# Tuning a minibinder against a clostridial CPCC protein

The starting design was a 76-residue minibinder, modelled against a cysteine-rich CPCC domain-containing protein from Clostridium.

Target sequence: MVSKYKERFKCPCCGYPTLDDQGLYDICLICNWEDDGQNDSNADRVLGGPNGKYSLTQARSNFKQFFIMYSPEEDKRITSEDTLEEINTKKELCKVYDKLMITNNESETENVDTEIGNLEEKLYEITREKIKEYEKKIINANSLL

Starting binder sequence: MSEVRKRSEEFEHNGIKYNLRAVIDVETGKVKKAVLDYGIDVPVRVSILKSSIEGKTFEEVIEAIKEGKIEYDPFN

The predicted pose of the binder on its target:
């Protein structure tokens, strides 16, 4: 059985297999790039869509420096403020993605798939908690109006 | 592979600003996946849980968001 993670597309920013489709708005859980269809042919352009002021080239540079598509000095949104735990979990997940790409044994592939699933779920839970805190702030801001 | 088209729309409801981006199946006119920015100042970006949009048109997804009937998946 082929791993479902091997059937994924690579994120154009970070290169990891985090996308279910190409150019159809999937959000990379590693670097937070939203795949709007930008690729190498237009990587230097700022398209002004879901990735805002970042070209793909700039996002790639930011990822190499900060492990996320955003510049931490210029961007304070909640999804750009990874904790040390998040960064370490993302780096561990990246290593397991690399292991998957060289794994040919069905039993070993199943173990690697389980490890990927656990690490992704951990990241999902962390982000879900951040969103809950943000929604509390929205509710409080609206009630003071 | 089903043929799809992309659509986006900005709207405001109860003081919250939204930007909805969706992939629509051309044959059925139904939304296959969607991403939402929402917030007052700095928005948060989320994928919409597939079960929340299944069987809905783009306009029906907007109405479901306004009615608080949408669940989010923090990653797609």
């Amino acid at each position: 059985m082929v791993s479902k993670y091997k059937e994924r597309f690579k994120c154009p920013c970070c290169g990891y297999p985090t996308l279910d489709d190409q150019g159809l708005y999937d959000i990379c859980l590693i670097c937070n790039w939203e795949d709007d269809g930008q690729n190498d042919s237009n990587a230097d352009r700022v398209l002004g869509g879901p990735n805002g002021k970042y070209s793909l080239t700039q996002a790639r540079s930011n990822f190499k420096q900060f492990f996320i598509m955003y510049s931490p000095e210029e961007d304070k949104r909640i999804t750009s403020e990874d904790t040390l735990e998040e960064i370490n979990t993302k780096k561990e997940l990246c290593k397991v993605y690399d292991k998957l790409m060289i794994t040919n044994n069905e039993s070993e592939t199943e173990n690697v798939d389980t490890e990927i699933g656990n690490l992704e779920e951990k990241l999902y839970e962390i982000t879900r908690e951040k969103i809950k805190e943000y929604e509390k702030k929205i509710i409080n801001a609206n009630s003071l109006l | 592979m089903s043929e799809v088209r992309k659509r986006s729309e900005e709207f405001e409801h109860n003081g919250i600003k939204y930007n909805l981006r969706a992939v629509i199946d051309v044959e059925t006119g139904k939304v296959k996946k969607a991403v939402l920015d929402y917030g007052i100042d700095v928005p948060v970006r989320v994928s919409i849980l597939k079960s929340s949009i299944e069987g809905k048109t783009f306009e029906e997804v907007i109405e479901a968001i306004k009615e608080g009937k949408i669940e989010y998946d923090p990653f797609n």

The binder's strands lay across the target's strands and neighbouring loops. There, binder Arg21 and Arg45 paired with target Glu34, while binder Lys33 paired with target Asp21 and Asp26. Along a target helix running from Leu123 to Ile138, the binder rested Tyr38, Val44 and Val46, together with Pro74 and Phe75 from its tail loop.

All structures and binding effects here, however plausible, were computed rather than measured. Each design added one mutation to the running best and was compared with it.

## Design 1: K33L

K33L was predicted to be highly unfavorable for binding. On the binder's third strand, Lys33 had formed salt bridges with target Asp21 and Asp26 and leaned against Leu24. Leucine touched only target Tyr25. A hydrophobic contact was apparently a poor substitute for a positive charge beside this acidic patch.

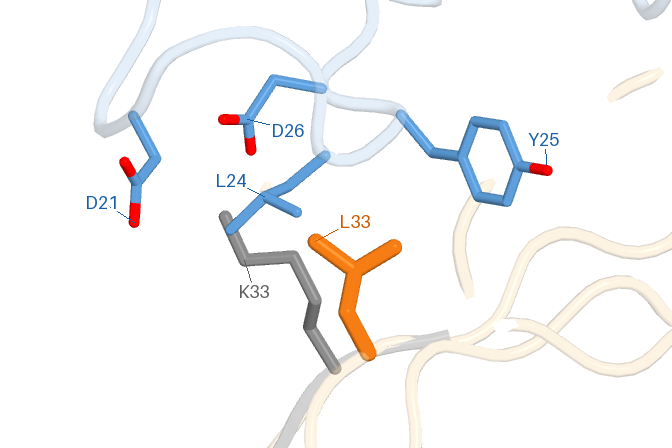
K33L near target Asp21, Leu24, Tyr25 and Asp26, with the old side chain in gray, the new one in orange and target residues in blue. Only one of the repeated predictions is pictured each time, with dashes for its possible hydrogen bonds; the text goes by what most predictions agree on, which may be fewer bonds.

## Design 2: I40H

For I40H, the computed verdict was neutral. Ile40, in a binder loop, had rested against target Ile138. Histidine gave up that contact, while its backbone hydrogen-bonded to target Tyr134. The changes may have offset each other, and isoleucine stayed.

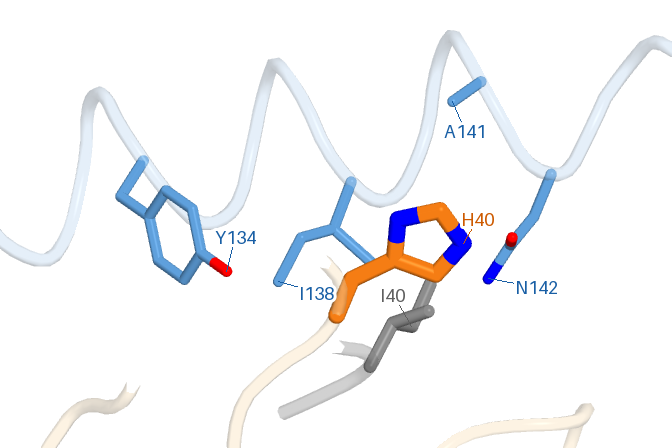
I40H beside target Tyr134, Ile138, Ala141 and Asn142.

## Design 3: S47T

The affinity prediction for S47T was an improvement over the running best. On the binder's fourth strand, serine and threonine alike only grazed target Ile27, so direct contact did not explain the gain. Elsewhere, binder Asp37 and the Pro43 backbone engaged target Arg77, and binder Val42 reached target Lys76.

Threonine's branched side chain favors strand conformations and may have steadied this region. S47T was carried forward.

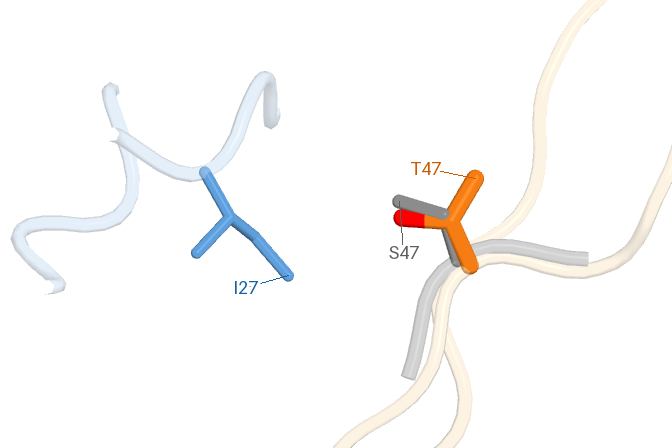
S47T next to target Ile27.

## Design 4: G39I

Given G39I, the binder was expected to fall far short of the running best. Gly39, on the third strand, had just brushed target Tyr134 and Ile138, and isoleucine found no lasting contact. Binder Ile16 also lost target Ile138, and binder Tyr38 no longer lay against target Glu135. Glycine's small size or backbone freedom may have helped its neighbours settle onto the helix.

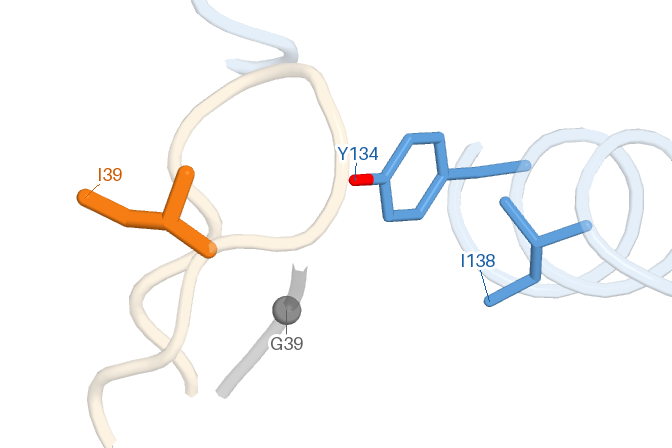
G39I near target Tyr134 and Ile138.

## Design 5: R45L

R45L was modelled as a probable large impairment. From the fourth strand, Arg45 had lain against target Ile27 and Glu34, formed a salt bridge with Glu34, and hydrogen-bonded to Tyr70 and the Asn32 backbone. Leucine retained only the Ile27 contact. It could stand in for part of arginine's hydrocarbon stem, but losing the charged, hydrogen-bonding tip was the likely cost.

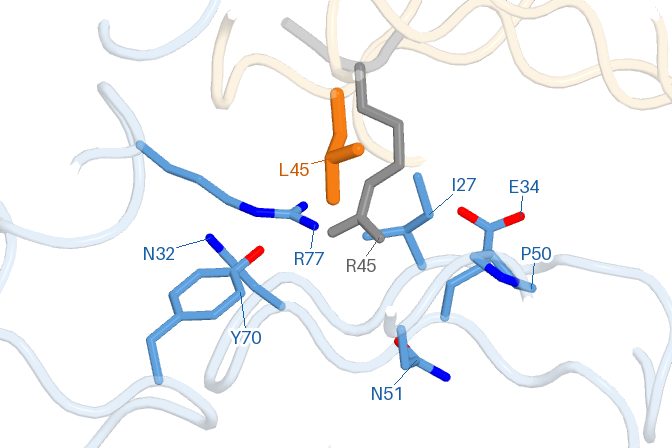
R45L among target Ile27, Asn32, Glu34, Pro50, Asn51, Tyr70 and Arg77.

## Design 6: Y72K

With Y72K, the binder was predicted to rank above the running best. Tyr72, in the tail loop, had touched and hydrogen-bonded to target Glu135. Lysine formed a salt bridge with that residue instead, and binder Pro74 picked up target Ile131.

A flexible, positive side chain seemed to suit this acidic spot on the helix better than a neutral ring. Y72K joined S47T in the running best, on which the following designs were built.

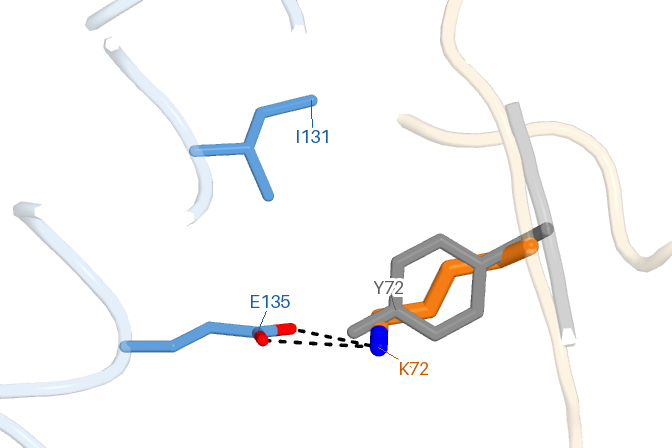
Y72K beside target Ile131 and Glu135.

## Design 7: V44Y

V44Y was computed to be unfavorable for binding. Valine, on the fourth strand, had nestled against target Ile131 and Tyr134, and tyrosine reached the same partners. However, the binder's Ile40 backbone lost its hydrogen bond to target Tyr134, and binder Asp73 and Asn76 lost contacts with target Tyr124. The bulky ring may have nudged the binder out of its fit along the helix.

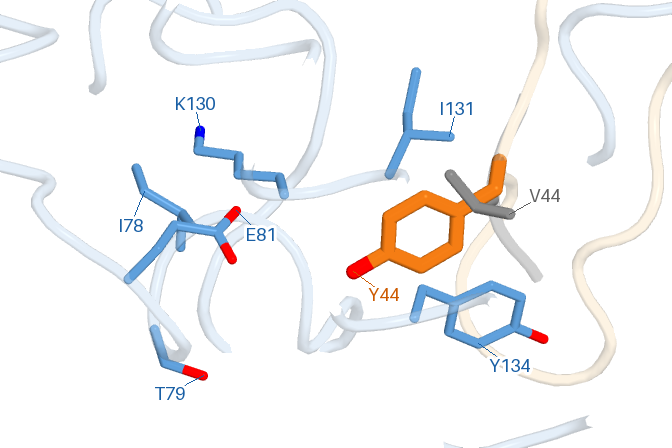
V44Y amid target Ile78, Thr79, Glu81, Lys130, Ile131 and Tyr134.

## Design 8: D73W

The predicted verdict on D73W was a loss. Asp73, in the tail loop, had touched target Tyr124 and formed a salt bridge with Arg128. Tryptophan spread across target Leu29, Glu120 and Tyr124 but could not keep the charge pairing. Farther off, binder Lys6 lost its hydrogen bond to the backbone of target Asp36. The added surface apparently did not repay these polar losses.

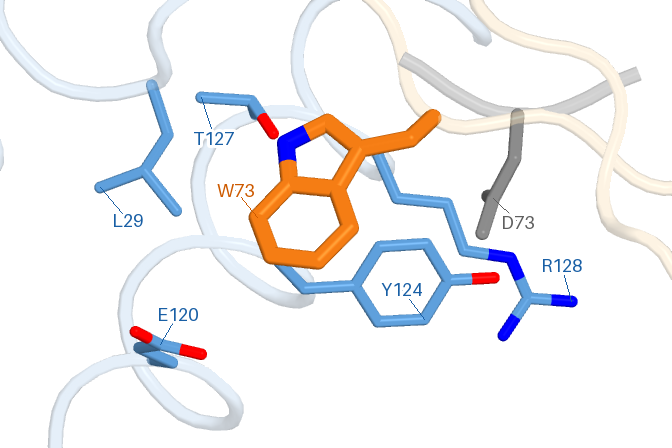
D73W near target Leu29, Glu120, Tyr124, Thr127 and Arg128.

## Design 9: N76Q

For N76Q, modelled affinity showed no real departure from the running best. The binder's terminal asparagine had touched target Asp26 and hydrogen-bonded to the Ile27 backbone, while its own backbone bonded to target Tyr124. Glutamine kept all of this and also reached the backbone of target Thr18. Either amide seemed to serve, and asparagine was retained.

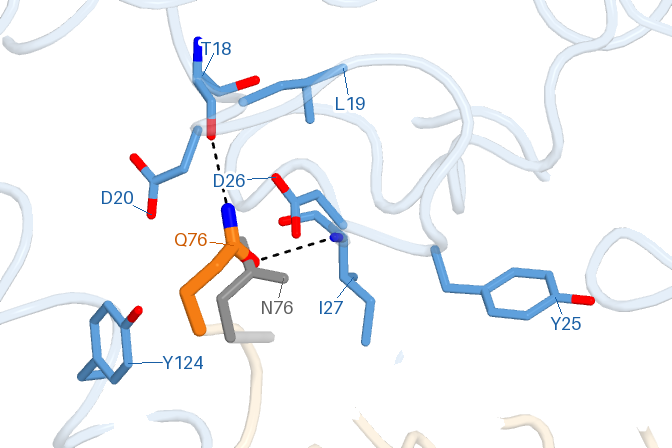
N76Q with target Thr18, Leu19, Asp20, Tyr25, Asp26, Ile27 and Tyr124.

## Design 10: P74S

Given P74S, the variant was expected to trail the running best. Pro74 had fitted against target Tyr124, Thr127, Arg128 and Ile131. Serine added a hydrogen bond to the backbone of target Tyr124 but lost Ile131, and the binder's nearby Asp73 and Asn76 also shed contacts. Proline's rigid ring probably both filled this spot and shaped the tail loop.

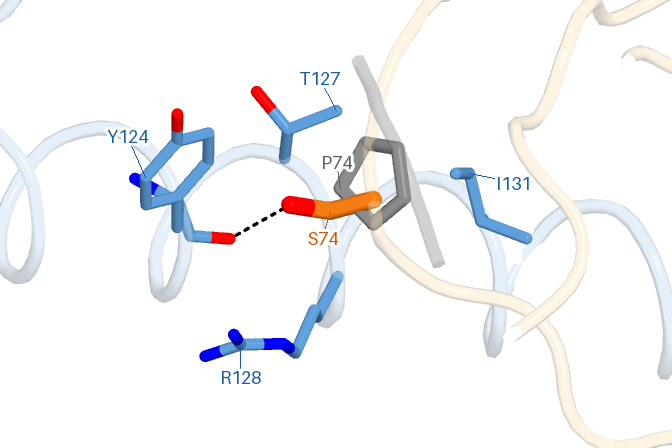
P74S against target Tyr124, Thr127, Arg128 and Ile131.

## Design 11: F75L

F75L came out of the modelling as a probable severe impairment. Phe75, in the tail loop, had sat against target Leu29, Tyr124 and Thr127. Leucine held no consistent contact with the target, and binder Asp73 and Pro74 also came away from target Tyr124. Being hydrophobic was apparently not enough, as the ring's reach and flat face seemed to anchor the loop.

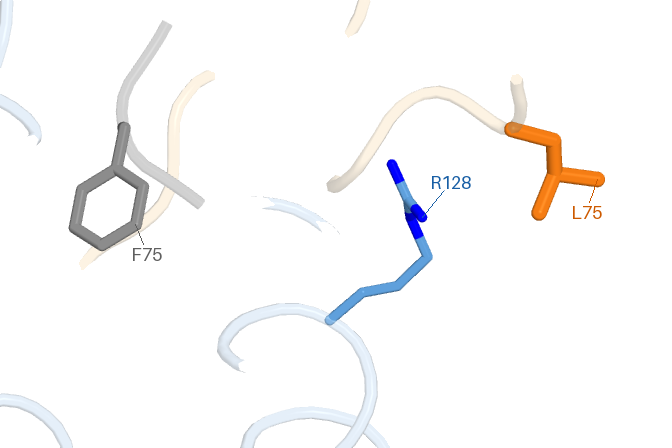
F75L near target Arg128, with the old binder overlaid on the new pose.

## Design 12: K33D

With K33D, the binder was predicted to rank far below the running best. By this stage, Lys33 was making its salt bridge with target Asp26. Aspartate removed it and put a negative charge close to target Asp21 and Asp26. Repulsion probably contributed, but since neutral leucine had also fared badly, the common explanation was the missing positive charge.

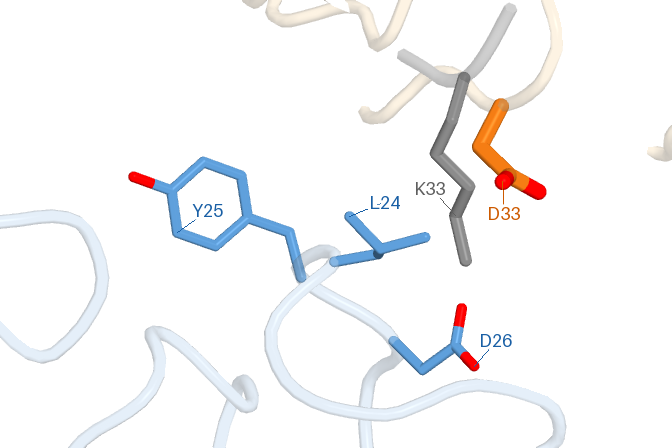
K33D beside target Leu24, Tyr25 and Asp26.

## Design 13: R21K

R21K was predicted to be strongly unfavorable for binding. Arg21, on the binder's second strand, had lain against target Tyr25 and Pro50 and formed a salt bridge with Glu34. Lysine preserved all of these, so its own contacts did not explain the drop. Binder Asp37 did end up near the like-charged target Glu34, and arginine's broad, flat tip may have fitted this site better.

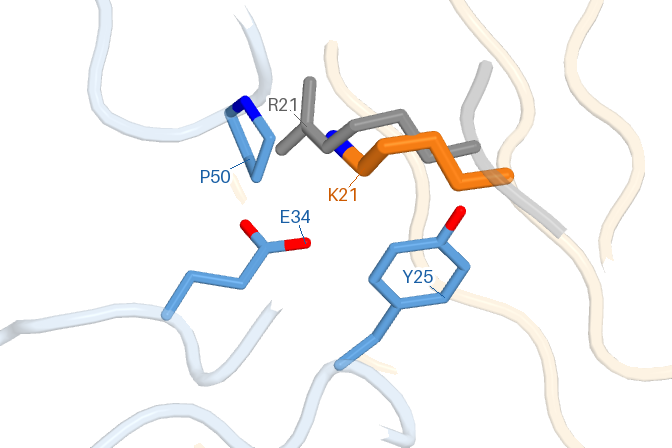
R21K among target Tyr25, Glu34 and Pro50.

## Design 14: Y38F

On Y38F, the computed verdict was a loss. Tyr38, on the third strand, had rested against target Glu135 and Ile138 while hydrogen-bonding to Glu135. Phenylalanine kept the ring contacts but lacked the hydroxyl for that bond. This pointed to the hydroxyl as a useful partner for the glutamate, although hydrogen bonds from binder Arg45 and Asn76 disappeared too.

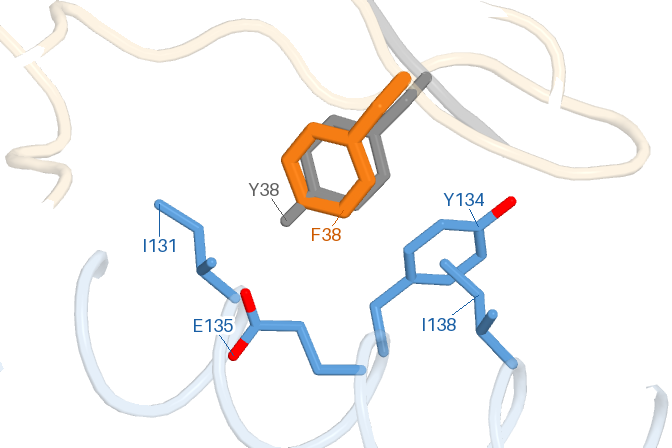
Y38F alongside target Ile131, Tyr134, Glu135 and Ile138.

## Design 15: V46I

The affinity prediction for V46I was a steep decline from the running best. Val46, on the fourth strand, had only skimmed target Ile131, and isoleucine made fuller contact with it. Yet binder Asp73 and Pro74 lost their contacts with target Arg128, and binder Arg45 lost its hydrogen bond to target Tyr70. The extra carbon may have acted as a wedge in a close-fitting interface.

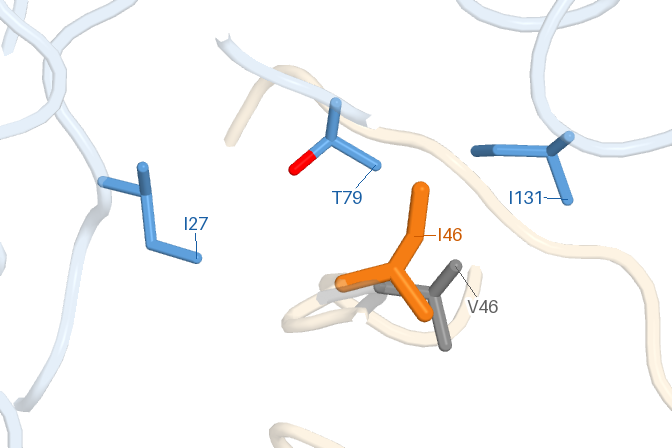
V46I near target Ile27, Thr79 and Ile131.

## Design 16: P74H

Given P74H, the variant was expected to bind less well than the running best. Histidine kept proline's contact with target Ile131 but lost Tyr124, Thr127 and Arg128. As with serine, binder Asp73 left target Tyr124 and binder Asn76 left target Asp26. The shared pattern suggested again that proline held the loop in a useful shape.

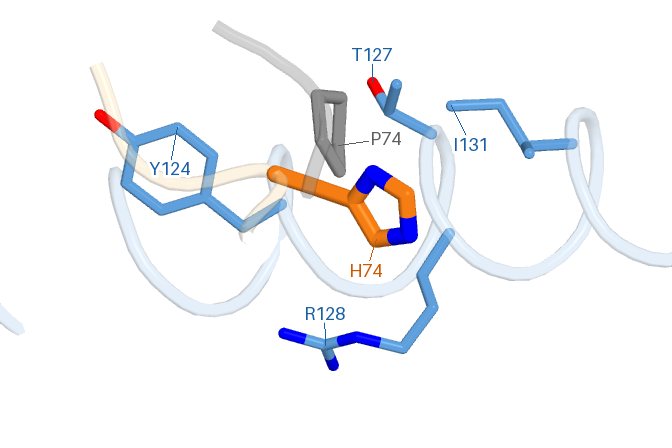
P74H beside target Tyr124, Thr127, Arg128 and Ile131.

## The best design

The best design overall carried S47T+Y72K. It was predicted to bind far better than the starting design, and its interface was modelled with confidence.

Final binder sequence: MSEVRKRSEEFEHNGIKYNLRAVIDVETGKVKKAVLDYGIDVPVRVTILKSSIEGKTFEEVIEAIKEGKIEKDPFN

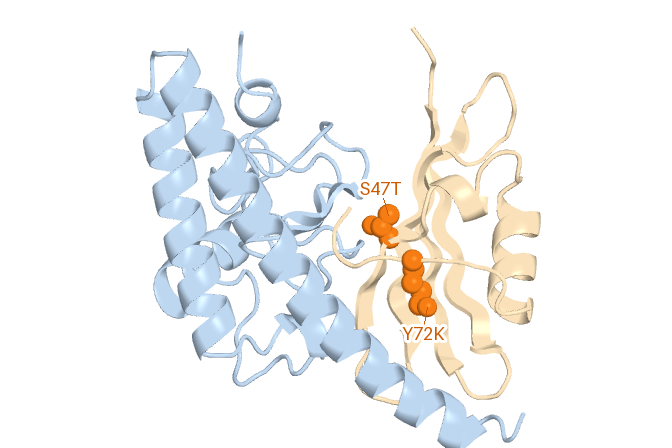
The final complex, with the target in pale blue, the binder in pale orange and the mutated side chains as orange spheres.

## What this target wants from a binder

The predictions favored positive side chains facing the target's acidic residues: binder Lys33 at target Asp26, Arg21 and Arg45 at Glu34, and Lys72 at Glu135. Charge alone did not suffice at binder position 21, where arginine was preferred to lysine.

Along the target helix, they favored closely fitting shapes. Binder Phe75 supplied an aromatic ring against target Leu29, Tyr124 and Thr127, and binder Pro74 a compact, rigid neighbour. Binder Tyr38 offered a hydroxyl to target Glu135, and binder Asp73 a negative charge to target Arg128. Threonine was preferred to serine at binder position 47, perhaps for strand support, while positions 40 and 76 tolerated the substitutions tried.

The predictions argued against trading salt bridges for hydrophobic surface, placing an acid at binder position 33, or enlarging binder Gly39, Val44 or Val46. A new local contact was no guarantee of better predicted binding when the rest of the interface loosened around it.